# Designing a nanobody against a DUF2384 domain-containing protein

The target was a DUF2384 domain-containing protein from Chromatiales.

Target sequence: MTLAVATNNASKDKAMVLAKALFNAGRGLGLSQTLIGRIVGKNRSTITRSGVDPESQNGQLALLLVRCYRSLYALMDGNEEQMKHWMHTPNRHTGGIPAEQMLSVAGLVHVYDYLEAIRGKV

Starting nanobody, numbered sequentially along the chain: QVQLVESGGGVVQTGDSLMLSCTVSGHTSNIKAMGWFRQTPRKQREFVAAIFVSVGLTIYGNSVKGRFTVSRDNAKNMVYLRMNSLKPEDTAVYFCAVLRKPYGSIESPESYNYWGQGTQVTVSS

Here is the predicted structure of the unmutated complex.
């Protein structure tokens, strides 16, 4: 009982931490909270109220989006205007507009793979 | 260009487990995801499960979530489908497929570039 209660609190804390990171990443990338919900498959109000469990499928998508943000942040030296521009500009290397590509799971993974590849080359 | 060969199909009883394998050969670079689909006569292929190569993310169809597990052996270019708690409704030809393009729905058969010939799974009552 005590262990189960402590586990639930830790799981809730992790879910709320991920939700905060997710919305922060979305703001830096120029993605609305509604659009973030579409990307991760969980509506904005549920994310705000209950968080996103990192072990769930929605949470794994959220983690990928947060990692995209961190990679782009590092590549652009924290310049959020440049980051938002990159997200919304056609990119020959990714084959589309990154913000639109992220609307599918395959597109999100593709953008992530691209950012990891160019970050790893430096 | 890419060859896919499924194996492991057969006849089993309700409640049994079965593991399907898919060997992927030929030009295997730029594979983004490996998927499993199933089909009964006169129906469209139904999405079962998929795994993304780079990140290991797995996606499951609602009818198999919690019962089936997709995994891969990157060194051998193999993908597996472990099927637990099998039901008669799981009876179908199971196909392995490869997605190389960066777009499309992982759950849509139209998104996949290459397909195996399929393996029959039959679950008796």

All structures and binding outcomes described here were computed by a predictive model rather than measured.

## CDR2 and the middle of CDR3

In round 1, the nanobody change Phe52→Trp was predicted to impair binding. Phe52, in CDR2, had rested on a hydrophobic patch formed by target Val105, Ala106 and Val109. With tryptophan, the model could not place the nanobody reliably, perhaps because the larger ring did not fit. The starting design remained the parent sequence, the best so far and the basis for the next round.

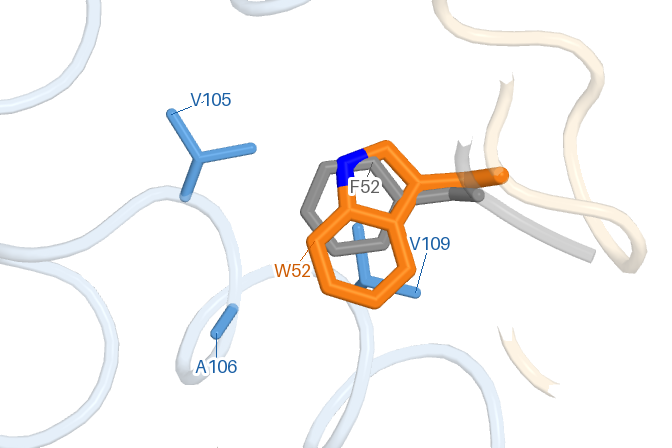
Phe52→Trp beside target Val105, Ala106 and Val109, with the old side chain gray, the new one orange and target residues blue. Throughout, dashed lines are the polar contacts of just the one model drawn; some don't hold up in repeat predictions, and the text doesn't count them.

Round 2 combined Phe52→Gly, Thr58→Arg and Pro102→Leu, and was predicted to destabilize the complex severely. Glycine removed the ring from the hydrophobic patch, and leucine replaced the CDR3 proline that had leaned on target His110. Thr58 had only grazed target Gln57. No dependable binding mode emerged, and the loss could not be assigned to any one change.

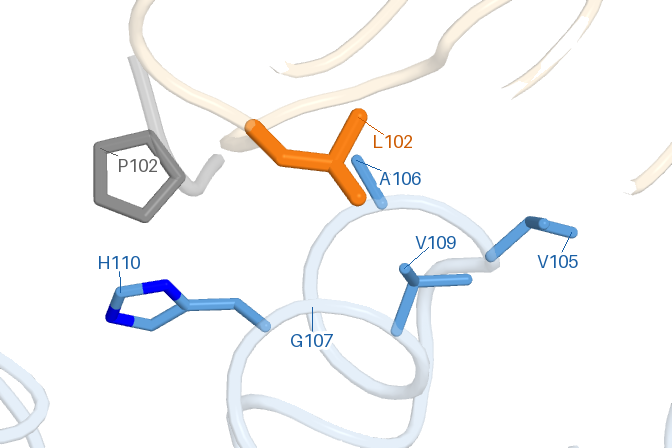
Pro102→Leu, overlaid on the parent's pose, with target Val105, Ala106, Gly107, Val109 and His110.

Tyr103→Trp, in round 3, was predicted to improve binding. Neither ring at this CDR3 position kept a consistent contact with the target, so the contacts did not explain the gain. Trp103 entered the parent sequence.

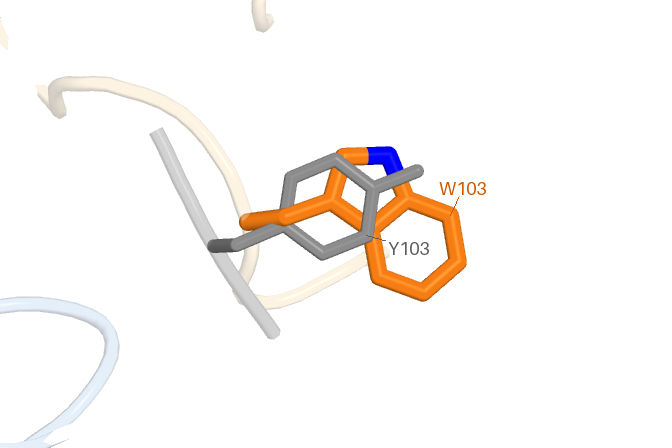
Tyr103→Trp, with no target residue near enough to draw.

Round 4 paired Phe52→Gly with Pro102→Ser and was predicted to be strongly deleterious. As in round 2, the side chains facing the hydrophobic patch and target His110 were replaced together, and the nanobody's placement became uncertain. At least one of the two probably mattered greatly.

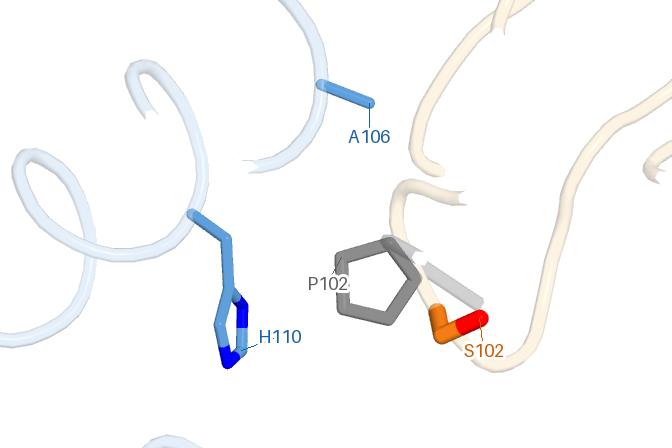
Pro102→Ser, overlaid on the parent's pose, with target Ala106 and His110.

## Position 55 and the edge of CDR2

For round 5, Val55→Thr, Trp103→Tyr and Ser111→Gly were together predicted to impair binding sharply. Val55, in CDR2, had nestled against target Leu64, Val109 and Tyr112, whereas the two CDR3 residues had no lasting contacts. The variant could not be positioned with confidence. Undoing round 3 may have contributed, but the three effects were inseparable.

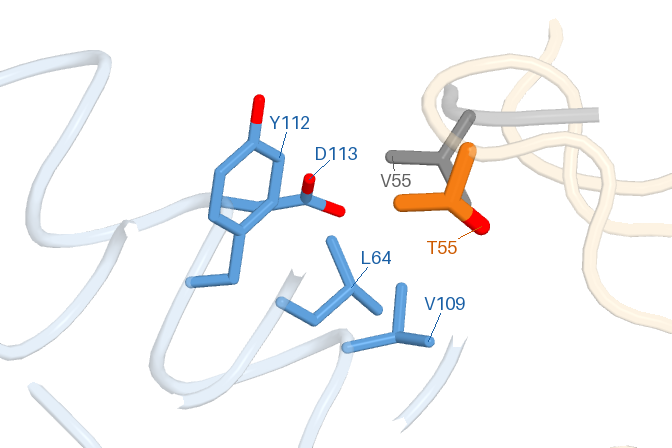
Val55→Thr with target Leu64, Val109, Tyr112 and Asp113.

Round 6 tested Val55→Ser alone, which was predicted to destabilize the complex greatly. Serine lacks the two methyl groups that valine had presented to target Leu64, Val109 and Tyr112, and no reliable pose remained. A small polar side chain apparently left this largely nonpolar site underfilled.

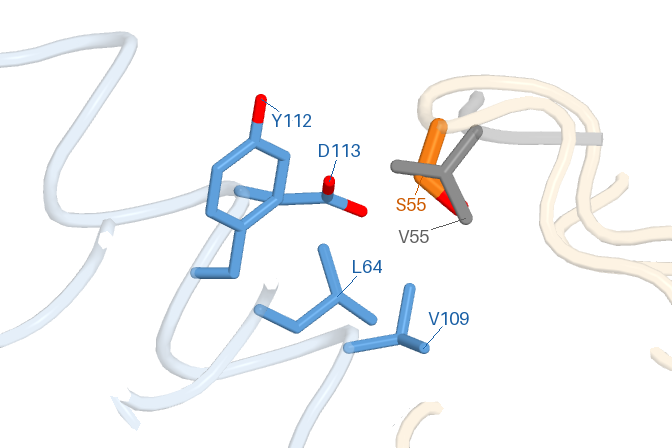
Val55→Ser with target Leu64, Val109, Tyr112 and Asp113.

In round 7, Thr58→Lys was predicted to be beneficial. Both residues only brushed target Gln57, so no new contact accounted for the result. Lys58 was carried forward.

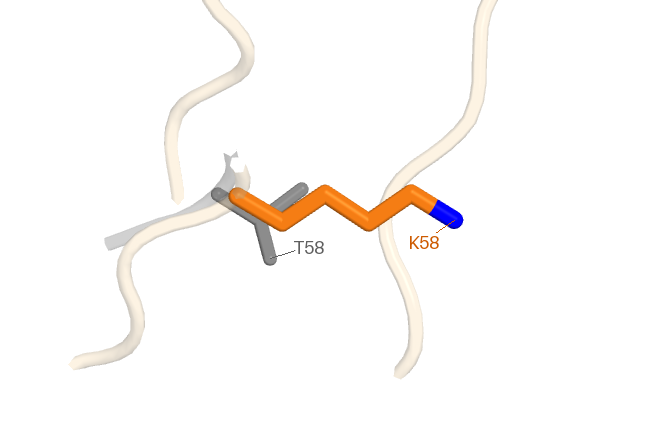
Thr58→Lys, with no target residue within drawing range.

## CDR3 and CDR1 around target Ala106

Round 8 introduced Leu99→Tyr, Arg100→Glu and Asn113→Asp in CDR3, a set predicted to stabilize the complex. Tyr99 lay against target Ala106, which leucine had not consistently reached, while nanobody positions 100 and 113 still had no regular partners. Meanwhile, Lys32 in CDR1 lost its salt bridge to target Asp113, suggesting that this ion pair was dispensable. The tyrosine ring may have helped, but its effect was not isolated. All three changes joined the parent sequence.

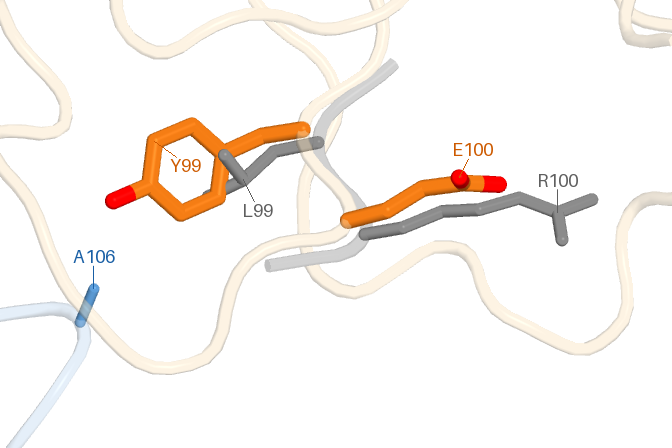
Leu99→Tyr and Arg100→Glu with target Ala106.

Lys32→Pro, Lys58→Thr and Trp103→Phe made up round 9 and were predicted to impair binding. The faint contacts of Lys32 with target His110 and of Trp103 with target Ala106 disappeared, while position 58 still skimmed target Gln57. Elsewhere, Gln57 lost both its packing with nanobody Ile59 and its hydrogen bond to the backbone of framework residue Tyr60. That edge of the interface seemed to have loosened, though the responsible change was unclear.

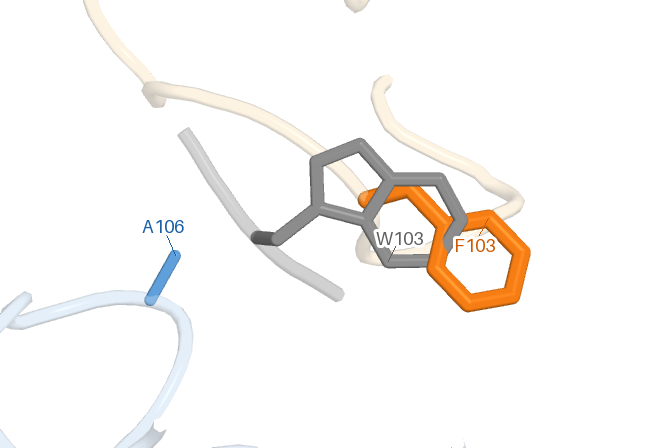
Trp103→Phe with target Ala106.

In round 10, Asn30→Gly with Lys101→Arg was predicted to be neutral. Position 30, in CDR1, made no stable contact either way, and arginine preserved both lysine's positive charge and its marginal contact with target Ala106. The parent sequence was retained.

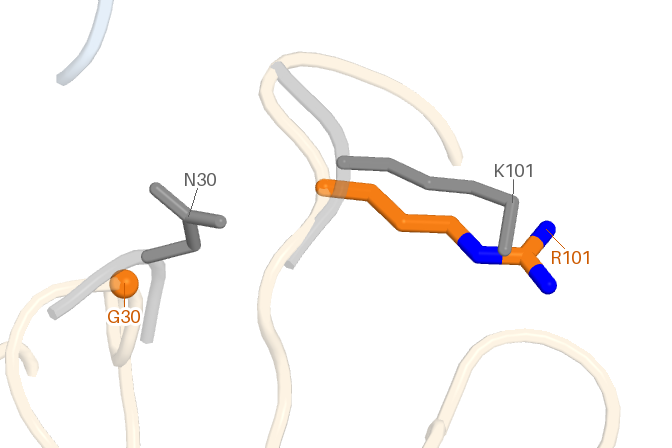
Lys101→Arg and Asn30→Gly, with no target residue close enough to show.

## CDR2 near target Tyr112 and Asp113

Round 11 made the single change Ser54→Ile, predicted to be deleterious. The serine had formed a hydrogen bond with target Asp113, which isoleucine only grazed. Replacing a hydroxyl with hydrocarbon probably deprived the carboxylate of a polar partner.

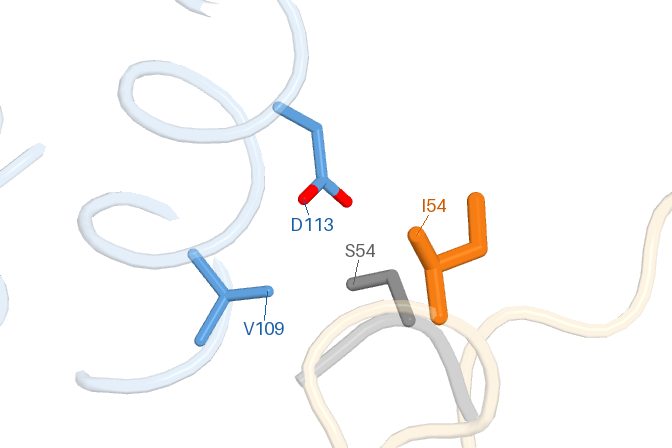
Ser54→Ile with target Val109 and Asp113.

Val55→Thr and Ser111→Glu, in round 12, were predicted to improve binding. Threonine stayed against target Tyr112 but gave up valine's close packing with Leu64 and Val109, and nanobody Tyr99 eased away from target Ala106. Position 111 had no persistent contact before or after, leaving the gain unexplained. Threonine, which shares valine's branched shape, was tolerated here, so round 5's result probably depended on the accompanying changes or the earlier background. Both changes were kept.

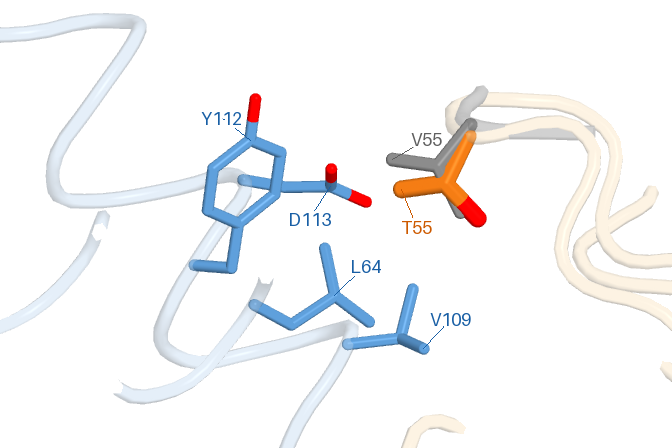
Val55→Thr with target Leu64, Val109, Tyr112 and Asp113.

In round 13, Thr55→Ser was predicted to impair binding severely. Firm contact with target Tyr112 gave way to glancing contacts with Leu64, Val109 and Tyr112. Nanobody Leu57 gained packing against target Leu64, and Tyr99 against target Ala106, without making up the loss. Because serine is threonine minus one methyl group, this result and round 6 pointed to a need for the branched shape.

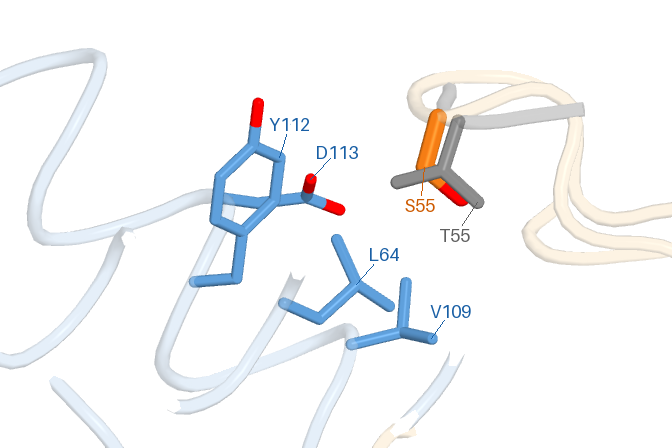
Thr55→Ser with target Leu64, Val109, Tyr112 and Asp113.

## CDR3 and its coupling to CDR2

Tyr99→Arg, in round 14, was predicted to destabilize the complex. Both side chains touched target Ala106 only lightly, but Leu57 in CDR2 lost its packing against target Gln60. Exchanging an aromatic ring for a flexible, charged chain may have shifted how the nanobody sat.

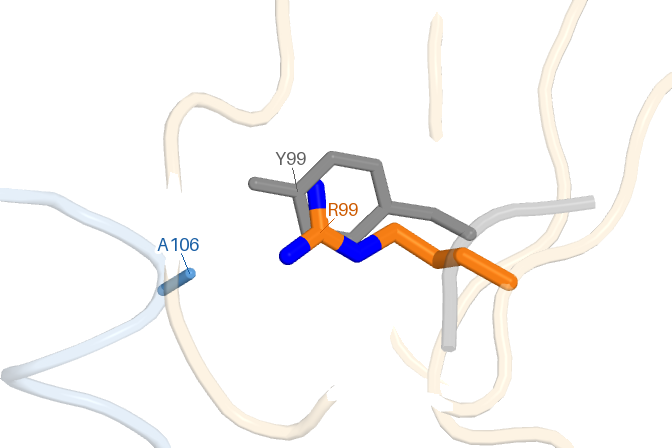
Tyr99→Arg with target Ala106.

Round 15 brought together Thr55→Gly, Pro102→Gly and Glu111→Ser, and was predicted to be highly deleterious. The glycines removed the side chains that had met target Tyr112 and His110, and probably made both loops more flexible. Glu111 had no regular contact to lose. The model found no trustworthy arrangement, and the individual contributions remained unknown.

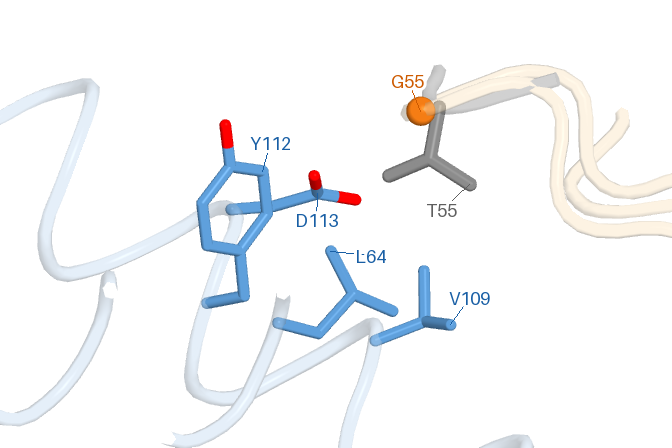
Thr55→Gly, overlaid on the parent's pose, with target Leu64, Val109, Tyr112 and Asp113.

In round 16, Gly104→Pro was predicted to destabilize the complex greatly. Glycine had just brushed target Ser104 and Ala106. The proline variant gained a backbone hydrogen bond to Ser104, and its Tyr99 settled against Ala106, so the contacts did not explain the decline. Proline's restricted backbone may have strained a loop that relied on glycine's freedom.

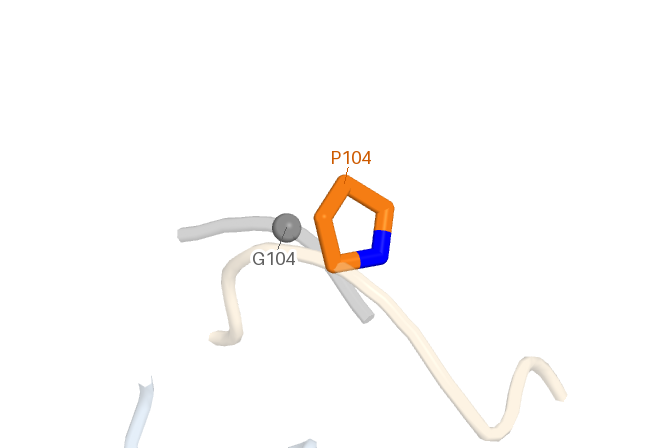
Gly104→Pro, with no target residue near enough to draw.

Round 17, Ser105→Asn, was predicted to leave binding essentially unchanged. Neither polar side chain engaged the target steadily. Nanobody Tyr99 gained packing against target Ala106 and Gly104 a backbone hydrogen bond to target Ser104, but these brought no evident benefit, and the change was not adopted.

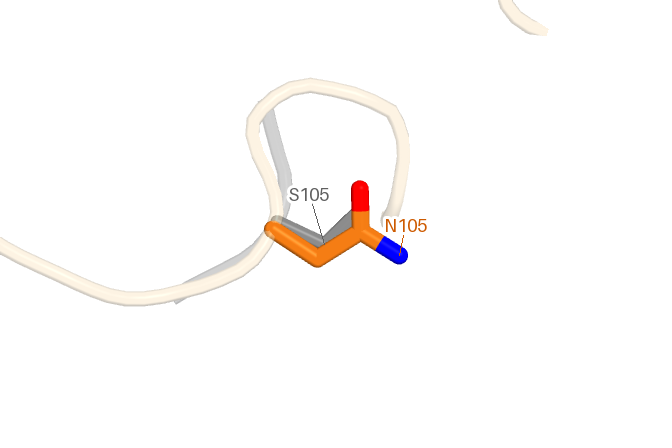
Ser105→Asn, with no target residue within drawing range.

In round 18, Trp103→Tyr and Glu107→Asp were predicted to impair binding. Tyrosine lightly touched target Ser104, Ala106 and Gly107, where tryptophan had brushed only Ala106, and nanobody Tyr99 again moved against Ala106. Neither acid at nanobody position 107 held a contact. The contacts offered no explanation, although the direction agreed with round 3's preference for tryptophan.

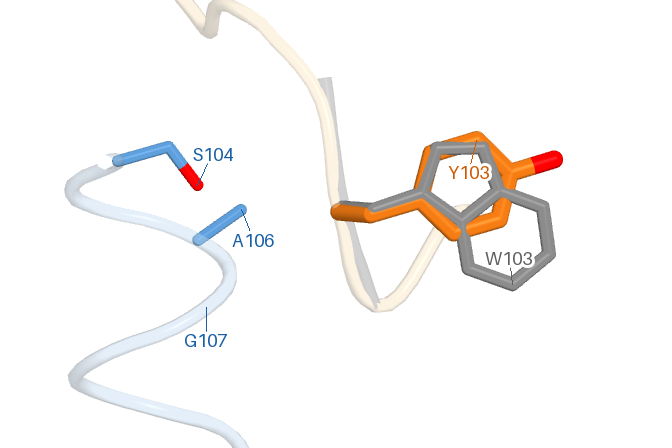
Trp103→Tyr with target Ser104, Ala106 and Gly107.

## What the target wants from a binder

The best design was that of round 12, carrying Val55→Thr, Thr58→Lys, Leu99→Tyr, Arg100→Glu, Tyr103→Trp, Ser111→Glu and Asn113→Asp. It was predicted to bind far better than the starting nanobody, with a confidently modelled interface.

Final sequence: QVQLVESGGGVVQTGDSLMLSCTVSGHTSNIKAMGWFRQTPRKQREFVAAIFVSTGLKIYGNSVKGRFTVSRDNAKNMVYLRMNSLKPEDTAVYFCAVYEKPWGSIESPEEYDYWGQGTQVTVSS

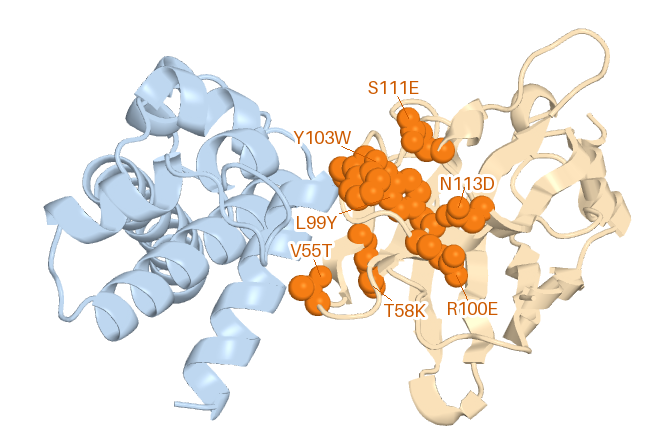
The final complex, with the target pale blue, the nanobody pale orange and side chains that differ from the start as orange spheres.

The predictions favored an interface carried mainly by CDR2 against the target's helices. Phe52 covered target Val105, Ala106 and Val109, Ser54 offered a hydroxyl to target Asp113, and a small branched side chain at 55 met target Tyr112. Aliphatic Leu57 lay against target Gln60 and Leu61, and Ile59 against target Gln57 and Val105, while the Tyr60 backbone hydrogen-bonded to Gln57. From CDR3, Pro102 rested on target His110, although it was never changed alone.

At the margins, the predictions favored Lys58 over threonine, Tyr99 over arginine and Trp103 over tyrosine, despite their scant contacts. Three new acidic residues in CDR3 accompanied gains, but none was tested alone.

The predictions argued against tryptophan at 52, isoleucine at 54, serine at 55 and proline at 104, and against combinations that put glycine at 52 or 55. Extra contacts near target Ser104 and Ala106 did not by themselves signal better predicted binding, so preserving the CDR2 fit and the freedom of Gly104 appeared to matter more.